# A minibinder against the putative lipoprotein YehR

The binder covered a largely hydrophobic surface of YehR, a putative lipoprotein from Bacillota, where a helix, several strands and their neighbouring loops meet. All structures and outcomes described here came from computation, and none was measured.

Target sequence: MKKFKGAIGLLALTLFLAACGGEEASTRTFEMENNGIVTTMVYTTEGDKVTKQSTENLIQYDLAGIESKDQARELFDPLIGEFQGIEGITHQMEYEEDQAVETMEIDYETVDFDEIENLPGMSFSDDPKDNGVSMEKSLEILESQGFKEVE

Starting sequence of the 74-residue binder: SSPMDYINVIGLIVEVDQKVKKIIDENGAEIDEEDVTAQVEELIKDVDNKRLVKLLIKLIIFLIRKYKRELRSQ

Predicted structure:
Amino acid sequence: MKKFKGAIGLLALTLFLAACGGEEASTRTFEMENNGIVTTMVYTTEGDKVTKQSTENLIQYDLAGIESKDQARELFDPLIGEFQGIEGITHQMEYEEDQAVETMEIDYETVDFDEIENLPGMSFSDDPKDNGVSMEKSLEILESQGFKEVE
Amino acid sequence: SSPMDYINVIGLIVEVDQKVKKIIDENGAEIDEEDVTAQVEELIKDVDNKRLVKLLIKLIIFLIRKYKRELRSQ
Repeated sequence: MKKFKGAIGLLALTLFLAACGGEEASTRTFEMENNGIVTTMVYTTEGDKVTKQSTENLIQYDLAGIESKDQARELFDPLIGEFQGIEGITHQMEYEEDQAVETMEIDYETVDFDEIENLPGMSFSDDPKDNGVSMEKSLEILESQGFKEVE
Repeated sequence: SSPMDYINVIGLIVEVDQKVKKIIDENGAEIDEEDVTAQVEELIKDVDNKRLVKLLIKLIIFLIRKYKRELRSQ
């Protein structure tokens, strides 16, 4: 099946696109650790415009002072429920035995900013409906909060 | 801008949990719920998202009652 071997090359090509990006679509990755939580953010950009943002939180129970998977559900499920069923947002929480893994992806080309601006913890400093989300401004915030860019 | 406040929310929930537990463990189950709430509210004093504040207040009250019950069951 020669086309499926070409699919392997396609997978390698997607890795190259992520690494080399170019002006059309580029990704930048940032990391921070605090309070037993390791946060990774990936911004997808076209010039200065952020088109997509992915967040992964690894929450180590013992480092965060959480006694069990059941306690983690008790703490986080109410928040997680606020983000379900929203167009342009993919949100998952997985409760493992030793850590919780939260992932969220926001498609800024799809979301209704009027809908998402009221969600818990969402804050947009400029009017993103008119101006979009700026990578340069996001970088200023990320750096002020102790994020470091990674490869 | 970005959803930087969402990242802070996860960490904030953890800090709230840790602080409620610490206060109850140090002061005993008979400490006034209002006194515990006032101390923990210091962590969220700068939160201006109304839905988040409401969620966190409910969480604080729930955790106070949970940790008091656990301590009393000793």

The binder's first helix lay against target L75, F76 and L79, its N-terminal loop reached across the strands, and its third helix ran from target P120 toward E74. Each step mutated the incumbent, the best design up to that point, and was compared with it.

## Step 1: D17E/R51K

With D17E/R51K, the binder was predicted to bind less readily, and the pair was dropped. Binder K51 kept the salt bridge to target E82. The longer E17 still touched target L75 but lost its hydrogen bond to Q71, and binder E70 came near the like-charged target E67. Either could have contributed.

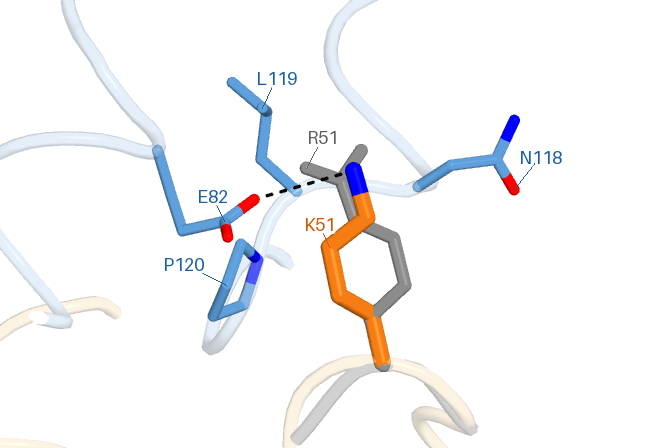
R51K beside target E82 and P120, with the old side chain gray, the new one orange and target residues blue. These views use one predicted model apiece and draw its polar contacts as dashes; some don't hold up in repeat predictions, and the text doesn't count them.

## Step 2: M4G/D17N

M4G/D17N came out a winner for predicted binding and became the incumbent. Binder N17 kept the bond to target Q71 and added one to the G65 backbone, as an amide can donate where a carboxylate only accepts. Glycine gave up most of M4's packing around target M41, I141 and F147, while binder V14 gained target I37 and binder Q18 bonded to target N35. Better seating of the first helix may have outweighed the loss, though neither mutation was tried alone.

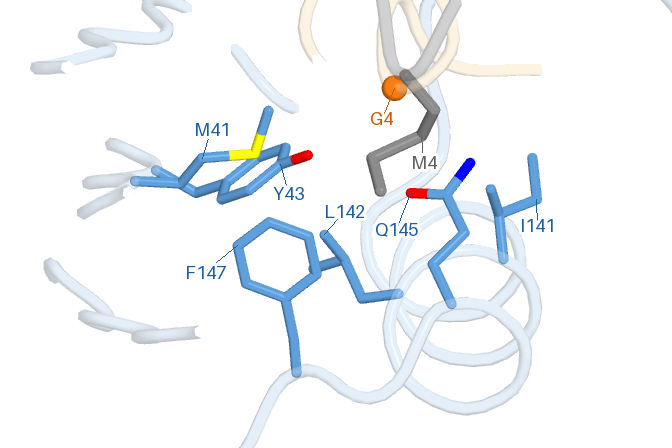
M4G near target M41, I141, Q145 and F147.

## Step 3: R51N/L52W

Versus the incumbent, R51N/L52W bound worse in the model and was discarded. Binder N51 traded the salt bridge with target E82 for a bond to the N118 backbone. W52 reached target L79 as well as P120, but binder I10 lost L79, suggesting that the large ring displaced existing packing.

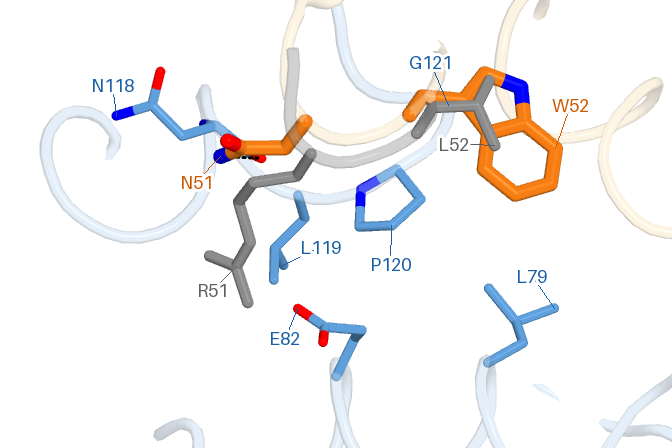
R51N/L52W among target L79, E82, N118 and P120.

## Step 4: Y6E/V40A

What Y6E/V40A produced was essentially unaltered predicted binding, so the incumbent stayed. Binder Y6 had nestled against target L79, F83 and M104 and bonded to H91, E102 and G121, whereas E6 only bonded to target Q53. Position 40 lay away from the interface. The contacts did not explain why so much could be lost so cheaply.

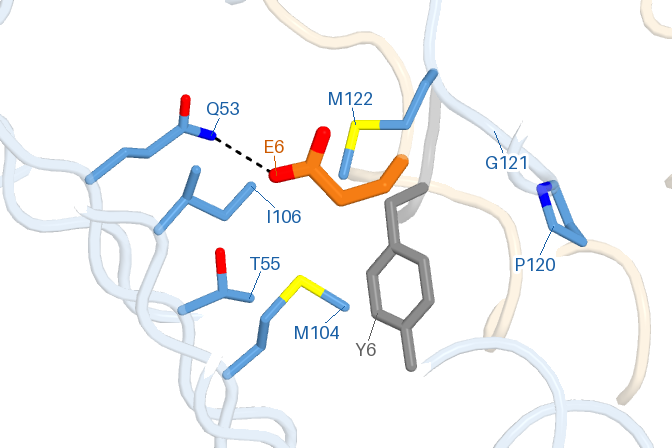
Y6E near target Q53, M104 and G121.

## Step 5: L59K/Y67M

Once L59K/Y67M was made, the modelled interaction was badly undermined, and the pair was rejected. Binder L59 had only grazed target E74 and L75. K59 bonded to their backbones, but probably at the cost of placing a charge in a hydrophobic setting. M67, lacking tyrosine's hydroxyl, lost the bond to target Q71.

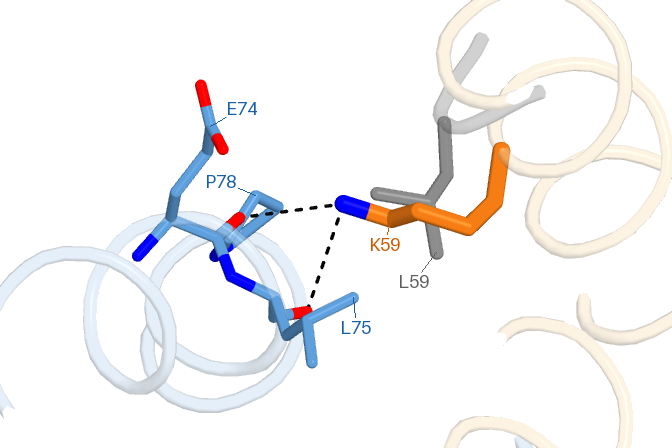
L59K beside target E74, L75 and P78.

## Step 6: V9P/N49Q

Under V9P/N49Q, predicted affinity went up, and this design became the incumbent. Binder P9 kept valine's contact with target L79 and added P120 and G121; proline also tends to suit the start of a helix. The longer Q49 bonded to the backbone of target G121 and M122, where N49 had bonded to L119. The binder's N-terminal loop rearranged too: N8 bonded to target T39 and N57, and Y6 left target L79 and F83 for M41, Q145 and F147. The gain could not be assigned to either mutation.

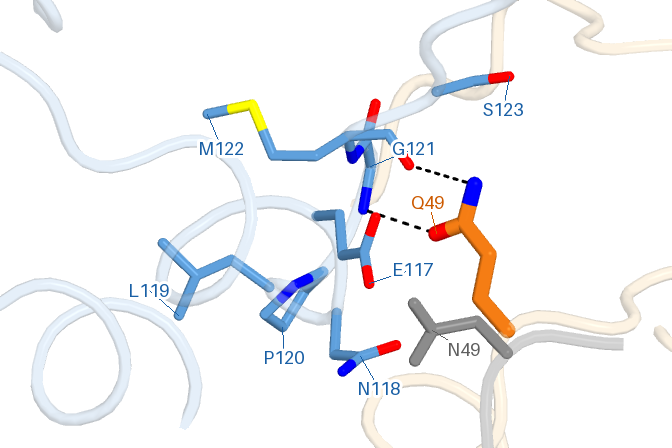
N49Q along the target loop from E117 to S123.

## Step 7: Y6W/I13L

With Y6W/I13L, the binder was expected to bind less readily, and neither was kept. Binder W6 held target M41 but swung from Q145 and F147 toward M104, G121 and M122. Binder P9 and Q49 both lost packing against target G121, perhaps displaced by the ring. L13 touched target L75, F76 and L79 just as isoleucine had.

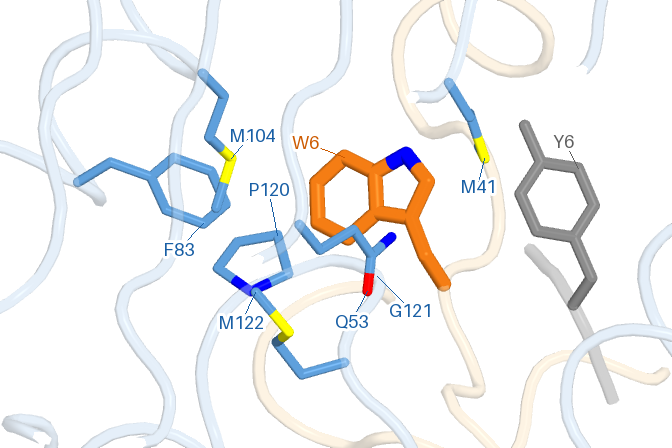
Y6W near target M41, M104 and M122, with the old binder laid onto the new pose.

## Step 8: N17K/L52V

N17K/L52V was a heavy loser for predicted binding and was set aside. Binder K17 reached the target's G65 backbone but lost Q71, as E17 had, suggesting that this bond needed a short side chain. The smaller V52 still touched target P120, while binder N8 lost its bond to target T39.

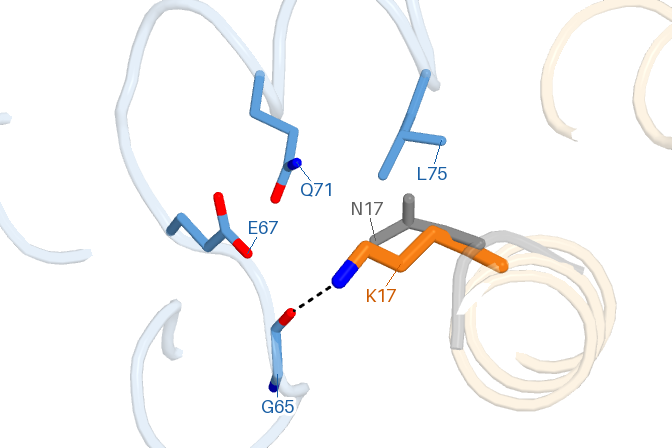
N17K among target G65, E67, Q71 and L75.

## Step 9: I10G/Q18E

Against the incumbent, I10G/Q18E was computed to bind far worse and was dropped. Binder I10 had filled the space between target N57, I59, F76, L79 and E102. Glycine left it nearly empty and probably weakened the helix. E18, unable to donate side-chain hydrogen bonds, lost glutamine's links to target N35 and the A64 backbone.

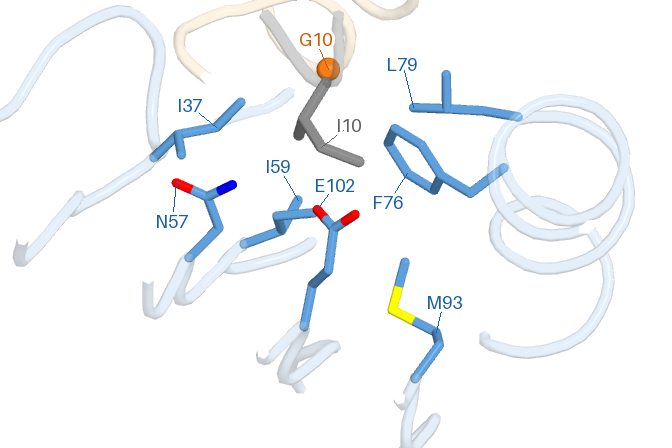
I10G facing target N57, I59, F76 and L79.

## Step 10: R51M/L55V

R51M/L55V produced weaker predicted binding and was not retained. Binder M51 rested against target E82 but had no charge to pair with it. V55 only brushed target P78, where leucine had covered both P78 and L79, so it was probably too short.

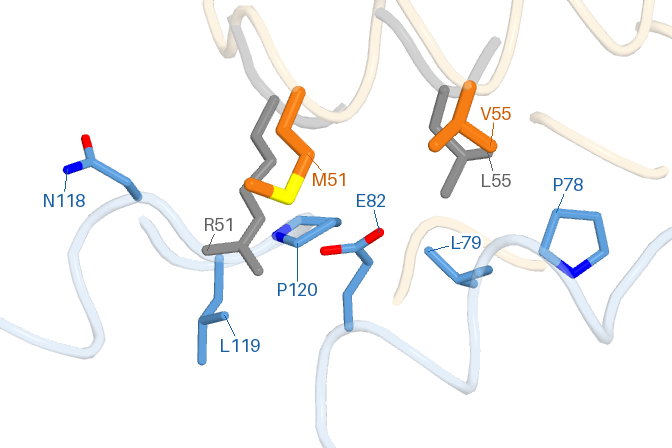
R51M/L55V beside target P78, L79 and E82.

## Step 11: I10W/L52S

After I10W/L52S, the modelled interaction was weakened, and the incumbent stood. Binder W10 kept isoleucine's partners, reached target F83 and M93, and bonded to E102. However, the small, polar S52 nearly let go of target P120, and binder Y6, N8 and P9 each lost a contact. Any benefit from the larger ring could not be separated from those losses.

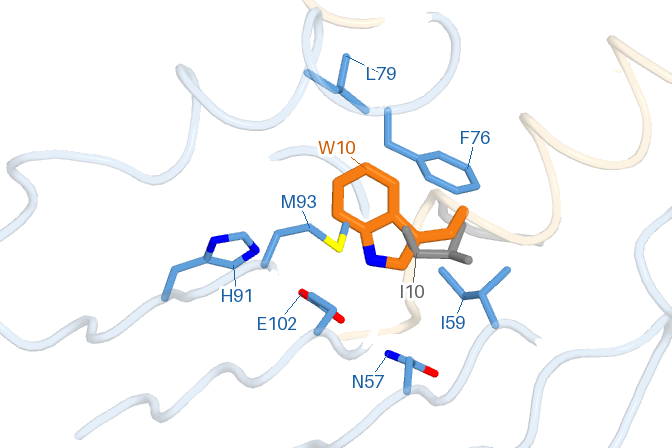
I10W among target I59, F76, M93 and E102.

## Step 12: V14I/F62L

Under V14I/F62L, predicted affinity went down, and the pair was discarded. Binder I14 touched target I37, A64 and F76, gaining no partner over valine. L62 no longer reached target E74, which made the missing aromatic ring a plausible cause.

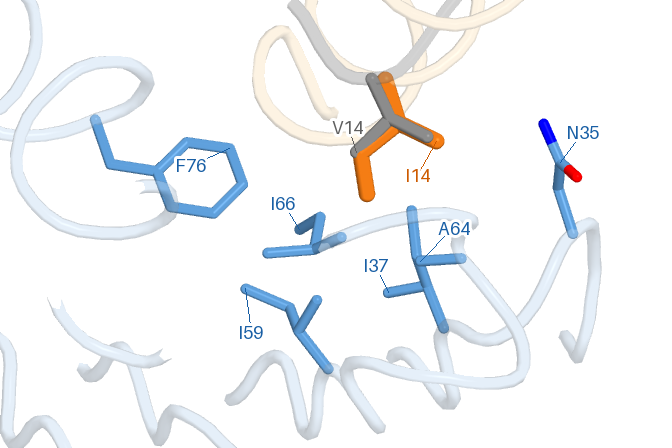
V14I beside target I37, A64 and F76.

## Step 13: P9F/F62Y

With P9F/F62Y, the binder was predicted to bind far less readily, and both were rejected. Binder F9 exchanged target P120 for F83, while the adjacent binder I10 lost target N57 and L79, as though the ring had crowded it. Y62 replaced packing against target E74 with a hydrogen bond, which did not rescue the pair.

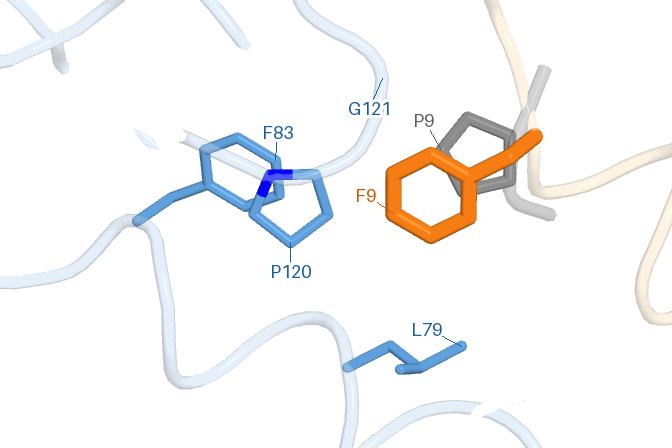
P9F among target L79, F83, P120 and G121.

## Step 14: N8R/I13L

N8R/I13L was a loser for modelled binding and was dropped. Binder R8 lost the bonds to target T39 and N57 and merely skimmed Q145, probably being too long for asparagine's place. L13 again kept isoleucine's partners, though it had now appeared in two weaker designs.

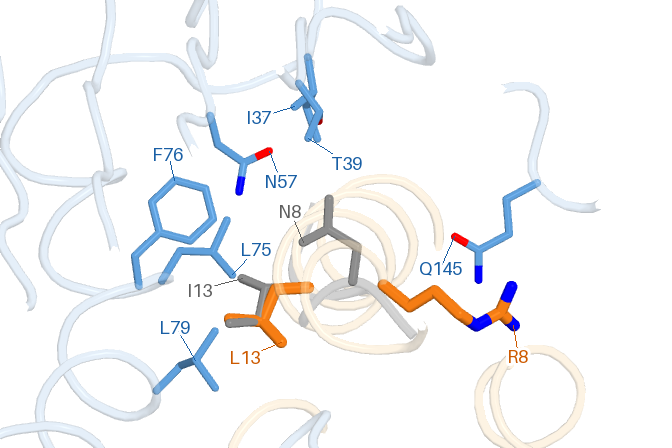
N8R/I13L with target T39, N57, L75, F76 and L79.

## Step 15: V14W/L55W

Relative to the incumbent, V14W/L55W bound far worse in the model and was abandoned. Binder W14 left target I37 and F76 for G65, I66 and L75, and bonded to the A64 backbone. W55 added target E82 to P78 and L79. The whole binder shifted and its N17 lost target Q71, suggesting too much bulk for the original fit.

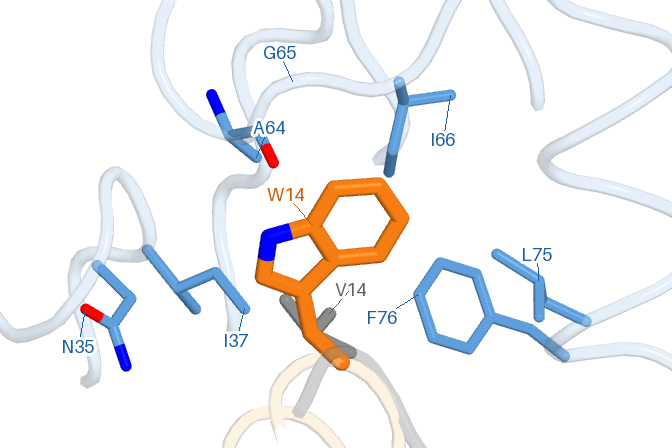
V14W among target I37, A64, I66 and F76.

## Step 16: Q18H/L59H

Q18H/L59H produced much weaker predicted binding and was not kept. Binder H18 made no lasting contact, forfeiting target N35 and A64, and binder N17 lost target Q71. H59 bonded to the target's L75 backbone and touched P78, but as with lysine, a polar group here may have cost more than its bond returned.

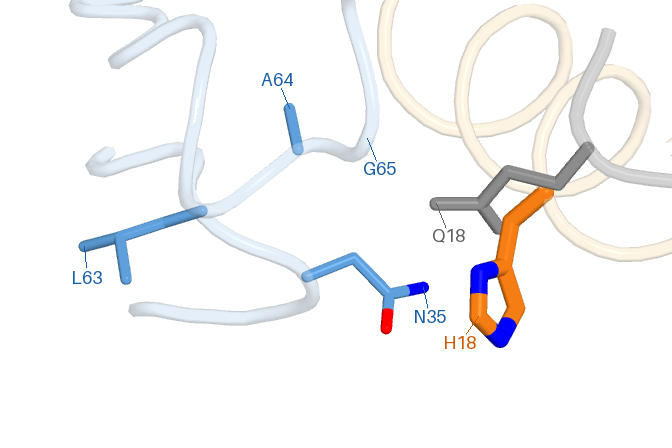
Q18H near target N35, A64 and G65.

## Step 17: Y6M/Q49E

Once Y6M/Q49E was made, the computed interaction was undermined, and the incumbent remained. Binder M6 moved from target M41, Q145 and F147 to M104, I106 and M122. E49 kept a bond to the target's G121 backbone but lost M122, consistent with an amide being a more versatile backbone partner than a carboxylate.

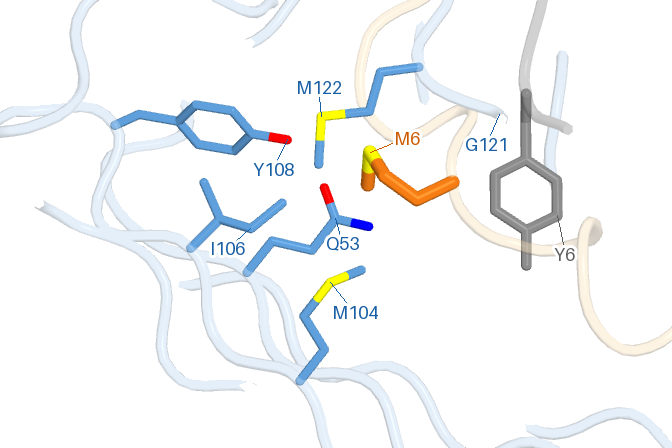
Y6M near target M104, I106 and M122, with the old binder laid onto the new pose.

## Step 18: I7T/L52V

Under I7T/L52V, expected affinity fell, and the pair was set aside. Binder I7 had hardly met target G121, whereas T7 lay against it and formed a backbone-to-backbone bond. Binder Q49 lost its own hold on G121, so the new contact may simply have replaced an old one. V52 again kept target P120.

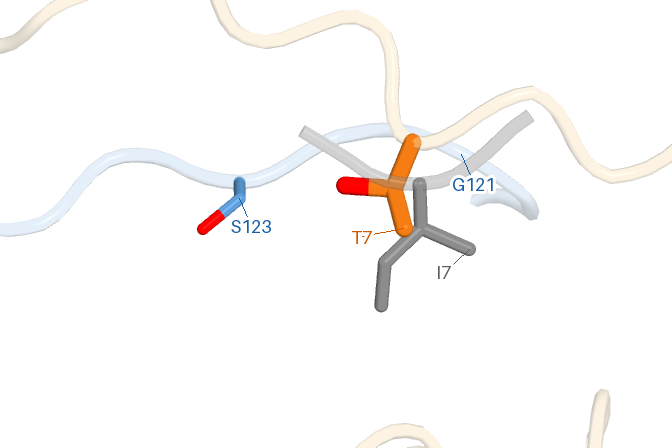
I7T beside target G121 and S123.

## Step 19: V14M/Y67H

With V14M/Y67H, the binder was predicted to bind much less readily, and the pair was rejected. Binder M14 added target I66 and L75 to valine's partners, but binder N17 lost target Q71 and binder Q18 lost target N35, as if the helix had been nudged away. The shorter H67 also failed to reach target Q71.

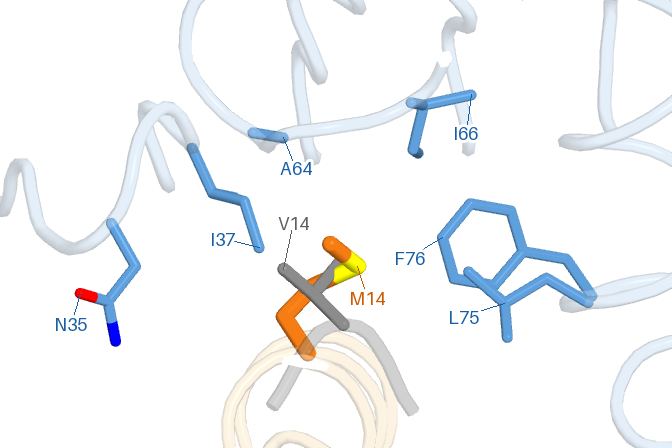
V14M among target I37, A64, I66, L75 and F76.

## The final design: M4G/V9P/D17N/N49Q

The best design overall came from step 6 and carried the mutations of step 2. It was predicted to bind far better than the start, with a confidently modelled interface.

Final sequence: SSPGDYINPIGLIVEVNQKVKKIIDENGAEIDEEDVTAQVEELIKDVDQKRLVKLLIKLIIFLIRKYKRELRSQ

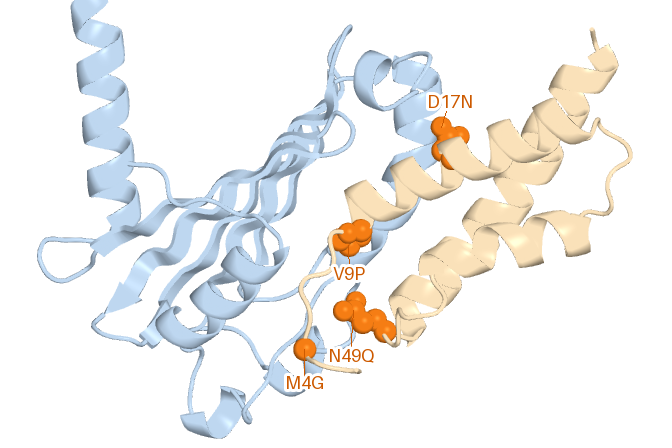
The final complex, with the target pale blue, the binder pale orange and side chains that differ from the start as orange spheres.

## What the target wanted from a binder

Mutations always came in pairs, so preferences at single positions remained inferences. The predictions favored a hydrophobic core of moderate size: binder P9, I10, I13, V14, L55 and L63 over the patch around target L75, F76 and L79, with binder L52 against target P120. Every design that enlarged V14 or replaced L52 fared worse.

Around that core, the predictions favored neutral amides of the appropriate length: binder N8 for target T39 and N57, N17 for target Q71, Q18 for target N35 and A64, and Q49 for the target's G121–M122 backbone. They also favored binder R51 opposite target E82, F62 against target E74, and Y67 as another partner for target Q71. The N-terminal loop was less clear-cut: binder M4 was dispensable alongside D17N, and Y6 gave way to glutamate without predicted cost before step 6, although later designs replacing it were weaker.

The changes to avoid, according to the predictions, were glycine at binder position 10, large aromatics at 9 and 14, polar side chains at 59, and anything that broke the bonds to target Q71. New contacts often came at the expense of existing ones and did not by themselves improve predicted binding.